A minibinder for an LCCL domain-containing protein

The starting design is a 90-residue minibinder that lays a short strand along its target and rests two helices beside it. The target is an LCCL domain-containing protein from jawed vertebrates (Gnathostomata), possibly just one domain of it.

Target sequence: MDVTRQGRKDFFIKSNKNGVQSLGLYCPRNCLEENPHISRVIGTRIYSDKSSICRAAVHAGVLRNDLGGYIDVMPVDKRKNYIASHQNGISSER

Starting design: MDDDFEFVLNADEGGDAPGMISFEQATRIVAEALRRNAGDPKARRVYIFLIRLLFSEIRETLLNERMSPEEREAMVKEAGRLEPFLASLR

The predicted pose of the binder on its target:
């Protein structure tokens, strides 16, 4: 059991099988409880770079709030507009 | 100049990212990647985007205060090391 990673963000830049670089990140448990004015979530499926990575991961359903875990953050080209939604206890912004 | 990137998220089922120990290691990895890709401006912009995104997440974490005083102190120290590196990118 790796309890030393709880409450810390571990970081790694990696290349996927298509040669695209991504950021691996450990997200602690209970990110749903973070202040939504500080830890904003902007978008759905594709998120603004102003979004909290870990709260966005809970919103997207790729991270269980009660467990935390590792997530993969992949850059994509900027889009015109974001879609707001309510998912997994989080309301994202437009 | 406009920011070029946003992000999508996937679960990392492997949990086998061995370089996820410290921000100092992260800055070394990015610095090496930037040197290796000195002739590739697009690759350079991707690495810069990712490390800046990480710094933004660190700052957010510090503001939310969900960590022990010891963890907070360690993260503040690590962020202090990352900040000069980010400034050096331009």

The binder's strand, residues 5 to 9, makes backbone hydrogen bonds with the target's Tyr47, Met74 and Val76. Its first helix touches the target's Phe11, and its second crosses the target's Ile13, Ile53 and Pro75 before ending near Glu34.

Every structure and outcome here is a computer prediction, with nothing measured at the bench. Changes are always made in the binder, and the residues they touch are the target's.

Candidate 1. The change is glutamate 57 to arginine, in the second helix, where the glutamate forms a salt bridge with the target's Lys9 and contacts Ile53. The modelled interface improves, and this becomes the running best. Arginine pairs with the target's Glu34 instead and lies against Leu25 and Cys54. Its longer side chain probably helps by offering nonpolar contact as well as charge.

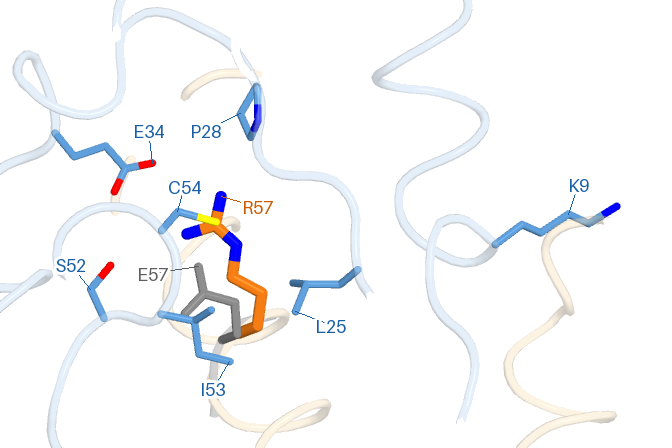
Glutamate 57 to arginine near the target's Lys9, Leu25, Glu34 and Cys54, with the old side chain gray, the new one orange and target residues blue. Only one of the repeated predictions is pictured each time, with dashes for its possible hydrogen bonds; only those that persist from model to model count as bonds in the text.

Candidate 2. Glutamate 6 to aspartate shortens a strand residue touching the target's Ile46, Lys78, Arg79 and Tyr82. Methionine 20 to arginine replaces a loop residue lying along target residues 9 to 12. The pair is predicted to be helpful and is carried forward. Asp6 keeps the hydrogen bond to Tyr82 and gains a salt bridge with Lys78, despite approaching the like-charged Asp49, while Arg20 pairs with the target's Asp10. Either new charge pair could explain the gain.

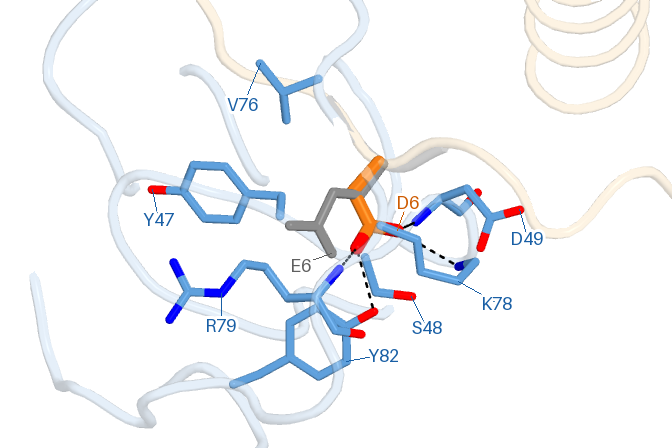
Glutamate 6 to aspartate, with the target's Asp49, Lys78, Arg79 and Tyr82.

Candidate 3. Phenylalanine 7 to arginine alters a strand residue nestled against the target's Tyr47, Ile53 and Val73. Phenylalanine 49 to leucine alters a second-helix residue touching Asp49 and Pro75. The modelled interface deteriorates sharply, and no reliable binding arrangement emerges. Burying a charge among nonpolar groups is a plausible cause, though losing the ring at 49 may also matter.

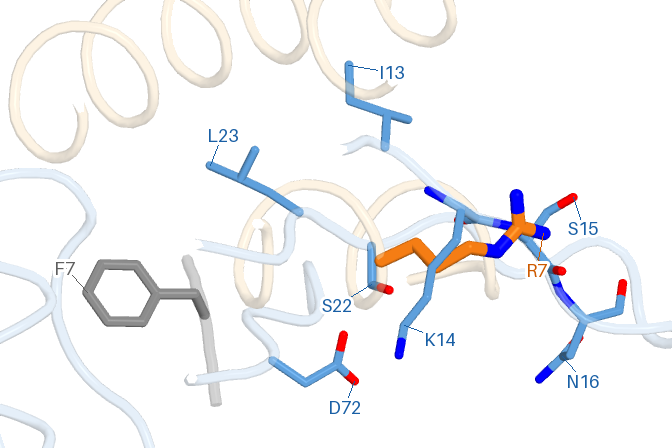
Phenylalanine 7 to arginine, laid onto the earlier design's pose, with the target's Ile13, Ser22, Leu23 and Asp72.

Candidate 4. Phenylalanine 7 to leucine, at the same site, comes with leucine 9 to methionine and valine 30 to alanine. Leu9 sits against the target's Tyr47, Ala56, Ala57 and Val73, while Val30, in the first helix, grazes Ile13. Together they are predicted to be harmful. Leu7 loses its packing against Tyr47 and Ile53, Met9 picks up Ile53, and Ala30 makes no lasting contact. A poorer fit along the strand may be responsible.

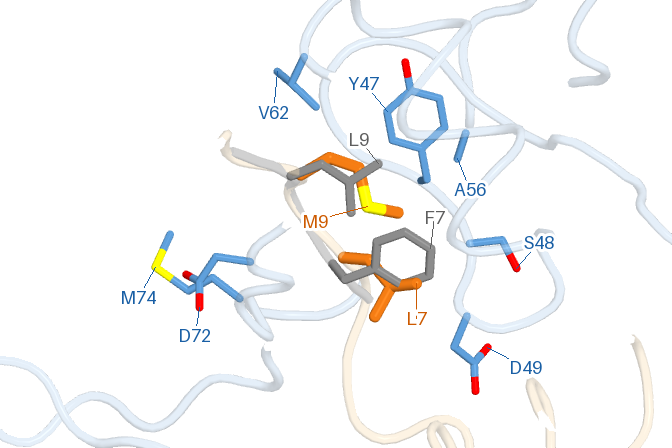
Phenylalanine 7 to leucine and leucine 9 to methionine, with the target's Tyr47, Asp49 and Ala56.

Candidate 5. Leucine 9 to phenylalanine enlarges the residue facing the target's Ala56 and Ala57, and leucine 53 to valine shortens a second-helix residue touching the target's Ile53. The modelled interface deteriorates. Phe9 reaches further, to Ala60, Val62 and Ile71, and Val53 adds Leu23, but the binder's Asp12 loses its links to Lys14 and Tyr70. Extra contacts evidently do not guarantee a gain, and neither change can be blamed alone.

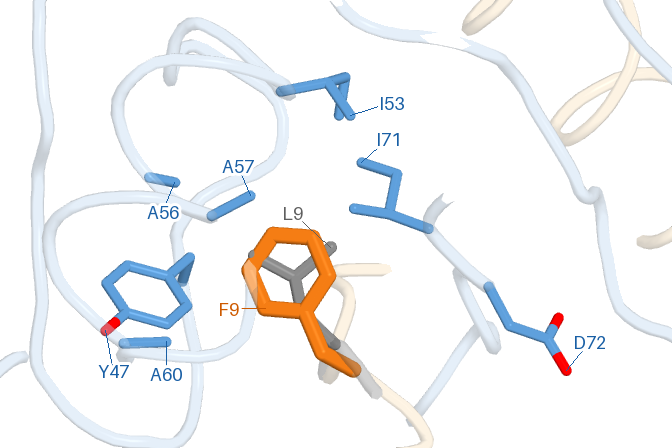
Leucine 9 to phenylalanine, with the target's Tyr47, Ala56, Ala57, Ala60 and Ile71.

Candidate 6. The changes are phenylalanine 7 to tryptophan, valine 8 to tyrosine and methionine 67 to tyrosine. Phe7 lies against the target's Tyr47 and Val73, Val8 against Ile46, Met74 and Val76, and the loop residue Met67 has no regular partner. The set is predicted to be very harmful, and the binder docks differently. Trp7 loses contact, Tyr8 moves to the target's Ser22 and Leu23, and Tyr67 bonds to Glu34. The larger rings may be too bulky for the strand's original seat.

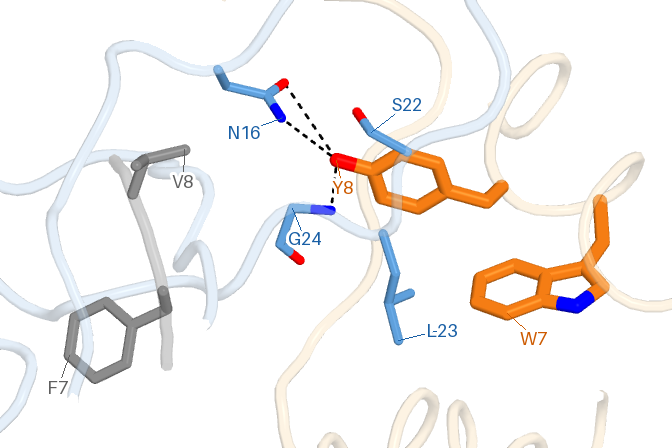
Phenylalanine 7 to tryptophan and valine 8 to tyrosine, with the old binder laid onto the new pose, near the target's Ser22 and Leu23.

Candidate 7. Aspartate 3 to tryptophan, phenylalanine 5 to glutamate and tyrosine 47 to threonine come together. The old residues touch, respectively, the target's Lys78, its Pro75, and its Ile13 and Gln21. The modelled interface holds about level, so the running best stays. Trp3 only brushes the surface, Glu5 still lies on Pro75, and Thr47 keeps a hydrogen bond to Gln21. These positions seem tolerant, unless opposing effects cancel.

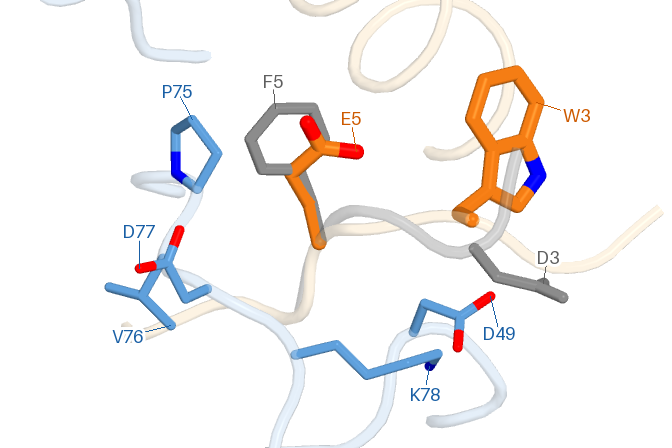
Phenylalanine 5 to glutamate and aspartate 3 to tryptophan, with the target's Asp49, Pro75 and Lys78.

Candidate 8. Isoleucine 21 to methionine and alanine 26 to valine alter loop and first-helix residues touching the target's Phe11. Arginine 66 to proline replaces a loop residue hydrogen-bonded to the backbone of the target's Asn30. The combination is predicted to be harmful. Met21 shifts to Phe12, Val26 stays on Phe11, and Pro66 makes no stable contact. Disturbed packing around Phe11 or the lost hydrogen bond could account for it.

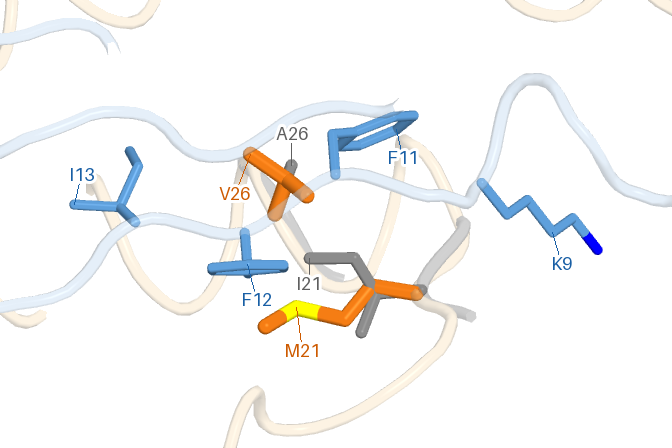
Isoleucine 21 to methionine and alanine 26 to valine, with the target's Phe11 and Phe12.

Candidate 9. Aspartate 4 to tyrosine alters a loop residue whose backbone bonds to the target's Lys78, and phenylalanine 23 to tyrosine adds a hydroxyl to a first-helix ring on Phe11. Both together are predicted to be harmless, without displacing the running best. Each keeps its contact, probably because the backbone bond needs no particular side chain and tyrosine preserves the ring.

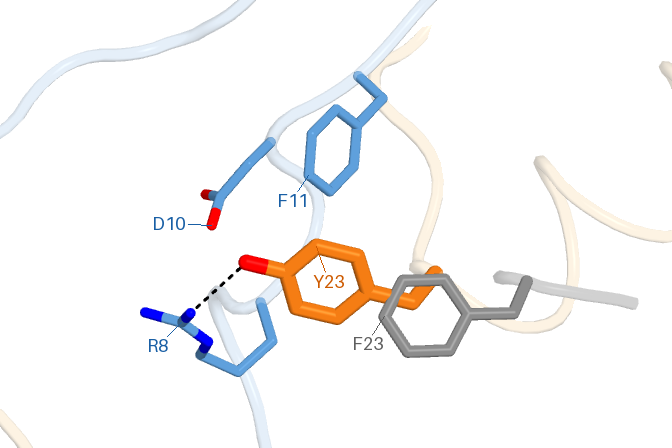
Phenylalanine 23 to tyrosine, with the target's Arg8, Asp10 and Phe11.

Candidate 10. Aspartate 6 to methionine replaces the residue bonded to the target's Lys78, Arg79 and Tyr82. Aspartate 12 to histidine replaces a loop residue paired with Lys14 and bonded to the backbone of Tyr70. The modelled interface deteriorates. Both new residues merely skim the target, and the binder's Asp4 loses its backbone bond to Lys78. Neither replacement is acidic, which likely leaves the two lysines poorly matched.

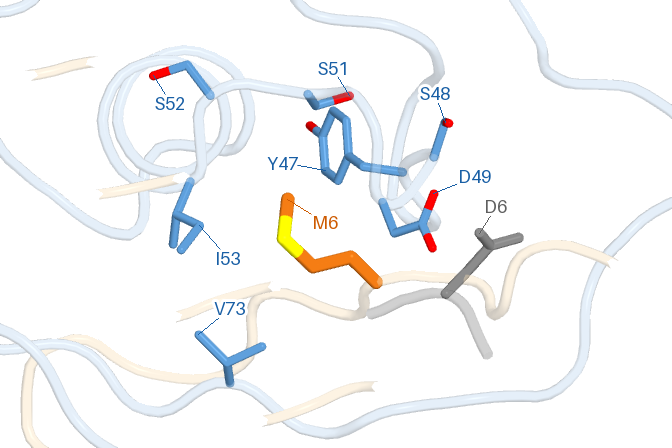
Aspartate 6 to methionine, with the target's Tyr47, Ser48, Asp49 and Val73.

Candidate 11. The changes are methionine 1 to valine, aspartate 4 to histidine and phenylalanine 7 to isoleucine. Met1 has no consistent partner, Asp4 bonds through its backbone to the target's Lys78, and Phe7 touches Tyr47, Ile53 and Val73, among others. The modelled interface improves, giving a new running best. Val1 grazes Lys50, His4 keeps the backbone bond, and Ile7 retains Tyr47 and Val73. The binder's Ile21 also gains backbone bonds to Asp10 and Phe11. Isoleucine's branched shape suits strands and may help, but its contribution is not isolated.

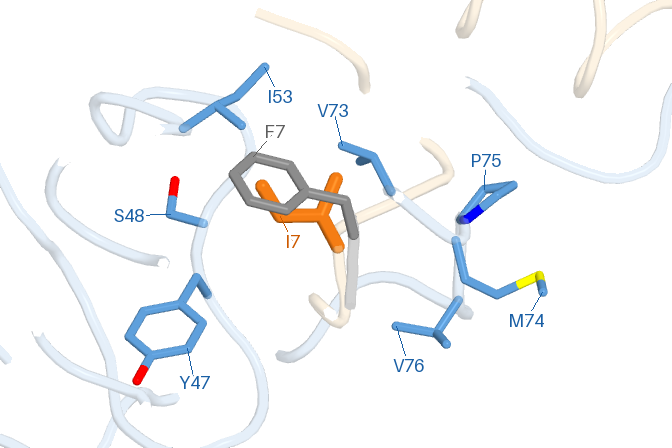
Phenylalanine 7 to isoleucine, with the target's Tyr47, Ile53 and Val73.

Candidate 12. Leucine 54 to alanine trims a second-helix residue resting on the target's Phe11 and Leu23. This single change is predicted to be harmful. Alanine still touches both, but the binder's Arg20 loses Tyr70 and its Ile21 loses the bond to Asp10. Leucine probably fills this nonpolar space more completely.

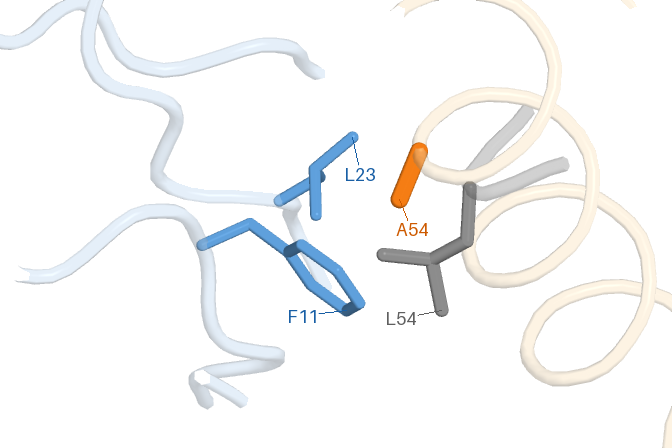
Leucine 54 to alanine, with the target's Phe11 and Leu23.

Candidate 13. Valine 8 to alanine is combined with serine 22 to asparagine in a loop and isoleucine 58 to methionine in the second helix. Val8 touches the target's Ile46 and Val76, Ser22 its Gly7, and Ile58 its Phe11. The modelled interface deteriorates. Ala8 keeps only its backbone bond to Met74, and the other two lose touch with the target. Lost packing at any of these sites could be the cause.

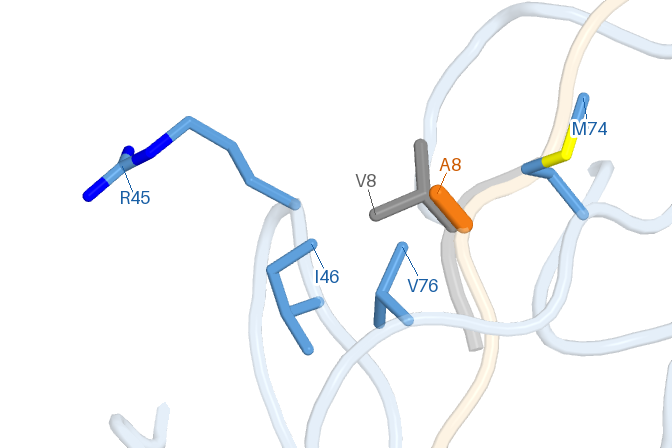
Valine 8 to alanine, with the target's Ile46, Met74 and Val76.

Candidate 14. Leucine 9 to phenylalanine returns at the site lined by the target's Tyr47, Ala56, Ala57 and Val73. Its companion is serine 56 to lysine, at a second-helix position without a regular contact. The pair is predicted to be helpful and becomes the running best. Phe9 again extends to Ala60, Val62 and Ile71, while Lys56 bonds to the backbone of Asp49 and Ser51 and lies against Ile53. Since Phe9 also appears in candidate 5, its value may depend on its surroundings, or lysine may supply the gain.

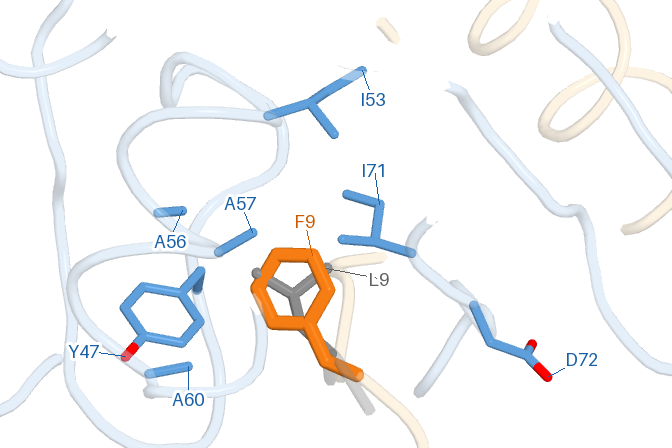
Leucine 9 to phenylalanine, with the target's Tyr47, Ala56, Ala57, Ala60 and Ile71.

Candidate 15. Phenylalanine 23 to tryptophan and leucine 54 to tyrosine enlarge two residues on the target's Phe11, with Leu54 also touching Leu23. The modelled interface deteriorates greatly. Trp23 loses contact, and Tyr54 trades Leu23 for Asp10. Crowding around Phe11 is a reasonable inference. Alongside candidate 12, this suggests that position 54 needs a medium-sized side chain.

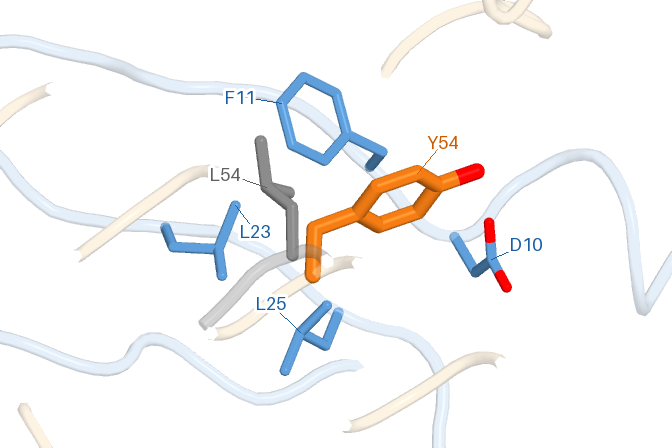
Leucine 54 to tyrosine, with the target's Asp10, Phe11 and Leu23.

Candidate 16. The changes are phenylalanine 5 to tryptophan, phenylalanine 9 to methionine and glutamate 65 to lysine. Phe5 lies on the target's Pro75 and Val76, Phe9 spans the site from Tyr47 to Ile71, and the loop residue Glu65 pairs with Arg8. They are predicted to be strongly harmful. Trp5 keeps its packing, but Met9 loses Ala60, Val62, Ile71 and Val73, and Lys65 cannot form the salt bridge. An underfilled pocket and the reversed charge may both contribute.

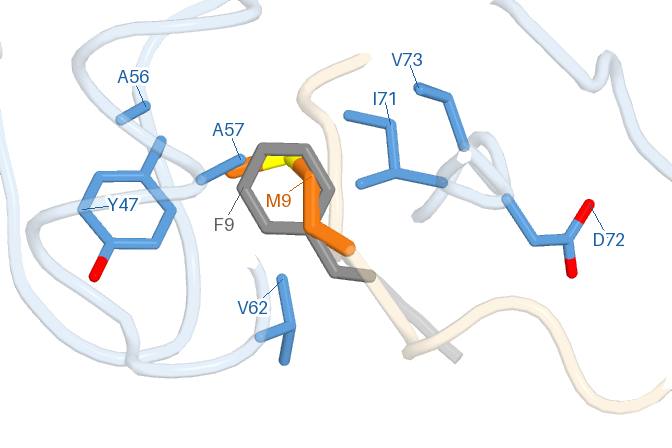
Phenylalanine 9 to methionine, with the target's Tyr47, Ala56, Val62, Ile71 and Val73.

Candidate 17. Valine 8 to glycine removes the side chain touching the target's Ile46, Met74 and Val76. Arginine 57 to asparagine shortens one lying on Phe11, Leu25 and Cys54. The modelled interface deteriorates severely. Gly8 retains just its backbone bond, and Asn57 reaches only Leu25. Both give up packing, and glycine's flexibility may also loosen the strand.

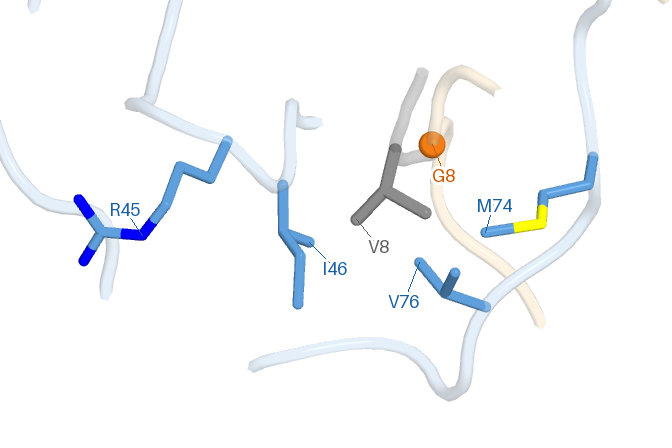
Valine 8 to glycine, with the target's Ile46, Met74 and Val76.

Candidate 18. Valine 8 to alanine, again facing the target's Ile46, Met74 and Val76, joins alanine 26 to glycine, beside Phe11. The pair is predicted to be very harmful. Ala8 loses its side-chain contacts, and Gly26 hardly reaches Phe11. Glycine may also destabilize the first helix. Every candidate that replaces Val8 fares worse, though each carries other changes.

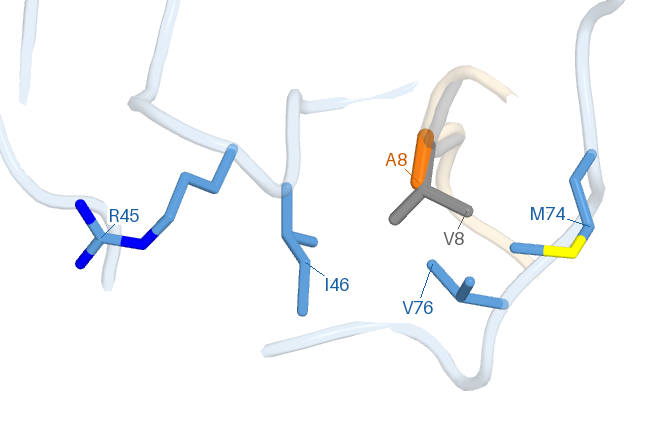
Valine 8 to alanine, with the target's Arg45, Ile46, Met74 and Val76.

Candidate 19. Aspartate 3 to glutamate lengthens a loop residue that just brushes the target's Lys78. The modelled interface is essentially unchanged, and the running best stays. Glutamate makes the same glancing contact, as might be expected for a conservative change at the rim.

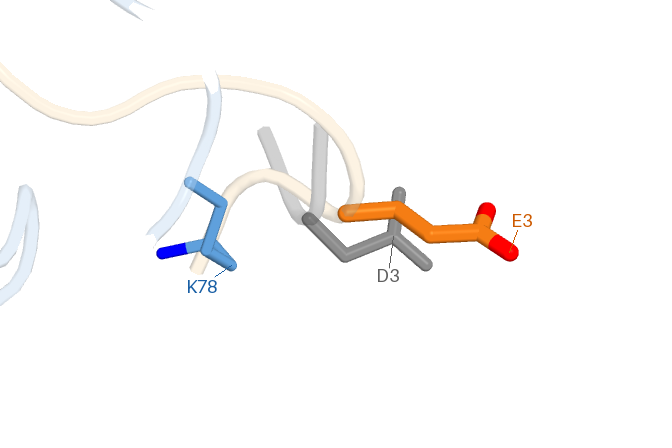
Aspartate 3 to glutamate, with the target's Lys78.

The overall best is candidate 14, whose interface is confidently modelled and predicted to be far better than the starting one. It differs from the start at Val1, His4, Asp6, Ile7, Phe9, Arg20, Lys56 and Arg57.

Final design: VDDHFDIVFNADEGGDAPGRISFEQATRIVAEALRRNAGDPKARRVYIFLIRLLFKRIRETLLNERMSPEEREAMVKEAGRLEPFLASLR

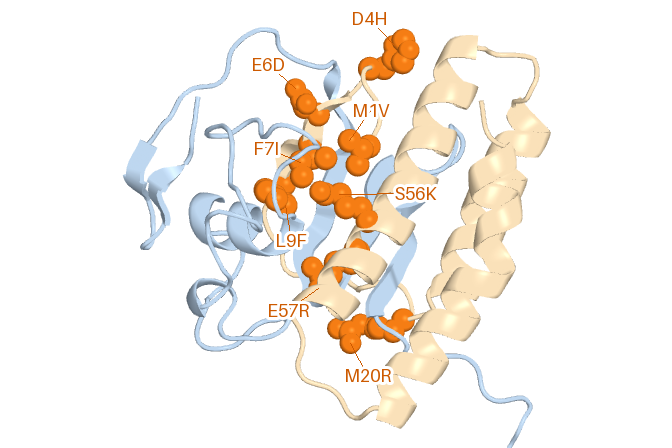
The whole final complex, with the target pale blue, the binder pale orange and side chains that differ from the start as orange spheres.

The predictions favor a binder strand whose backbone pairs with the target's Tyr47, Met74 and Val76. Along it they favor an acidic residue at 6 near Lys78 and Tyr82, isoleucine or phenylalanine at 7 against Tyr47 and Val73, and valine at 8 against Ile46 and Val76. At 9, leucine or phenylalanine suits the pocket around the target's Ala56 and Ala57.

Around the target's Phe11, they favor closely fitted packing from the binder's Ile21, Phe23, Ala26, Leu54 and Ile58. Long, basic side chains at 56 and 57 complete the helix face, and the binder's Glu65 meets the target's Arg8. The evidence is most direct for Leu54 and Arg57, where single changes isolate the effect. Binder positions 3 and 4 appear permissive.

The predictions disfavor shrinking Leu54. Less certainly, because these changes come in combinations, they argue against arginine or tryptophan at 7, replacing Val8, methionine at 9, glycine at 26, a positive charge at 65, and larger rings crowding the target's Phe11.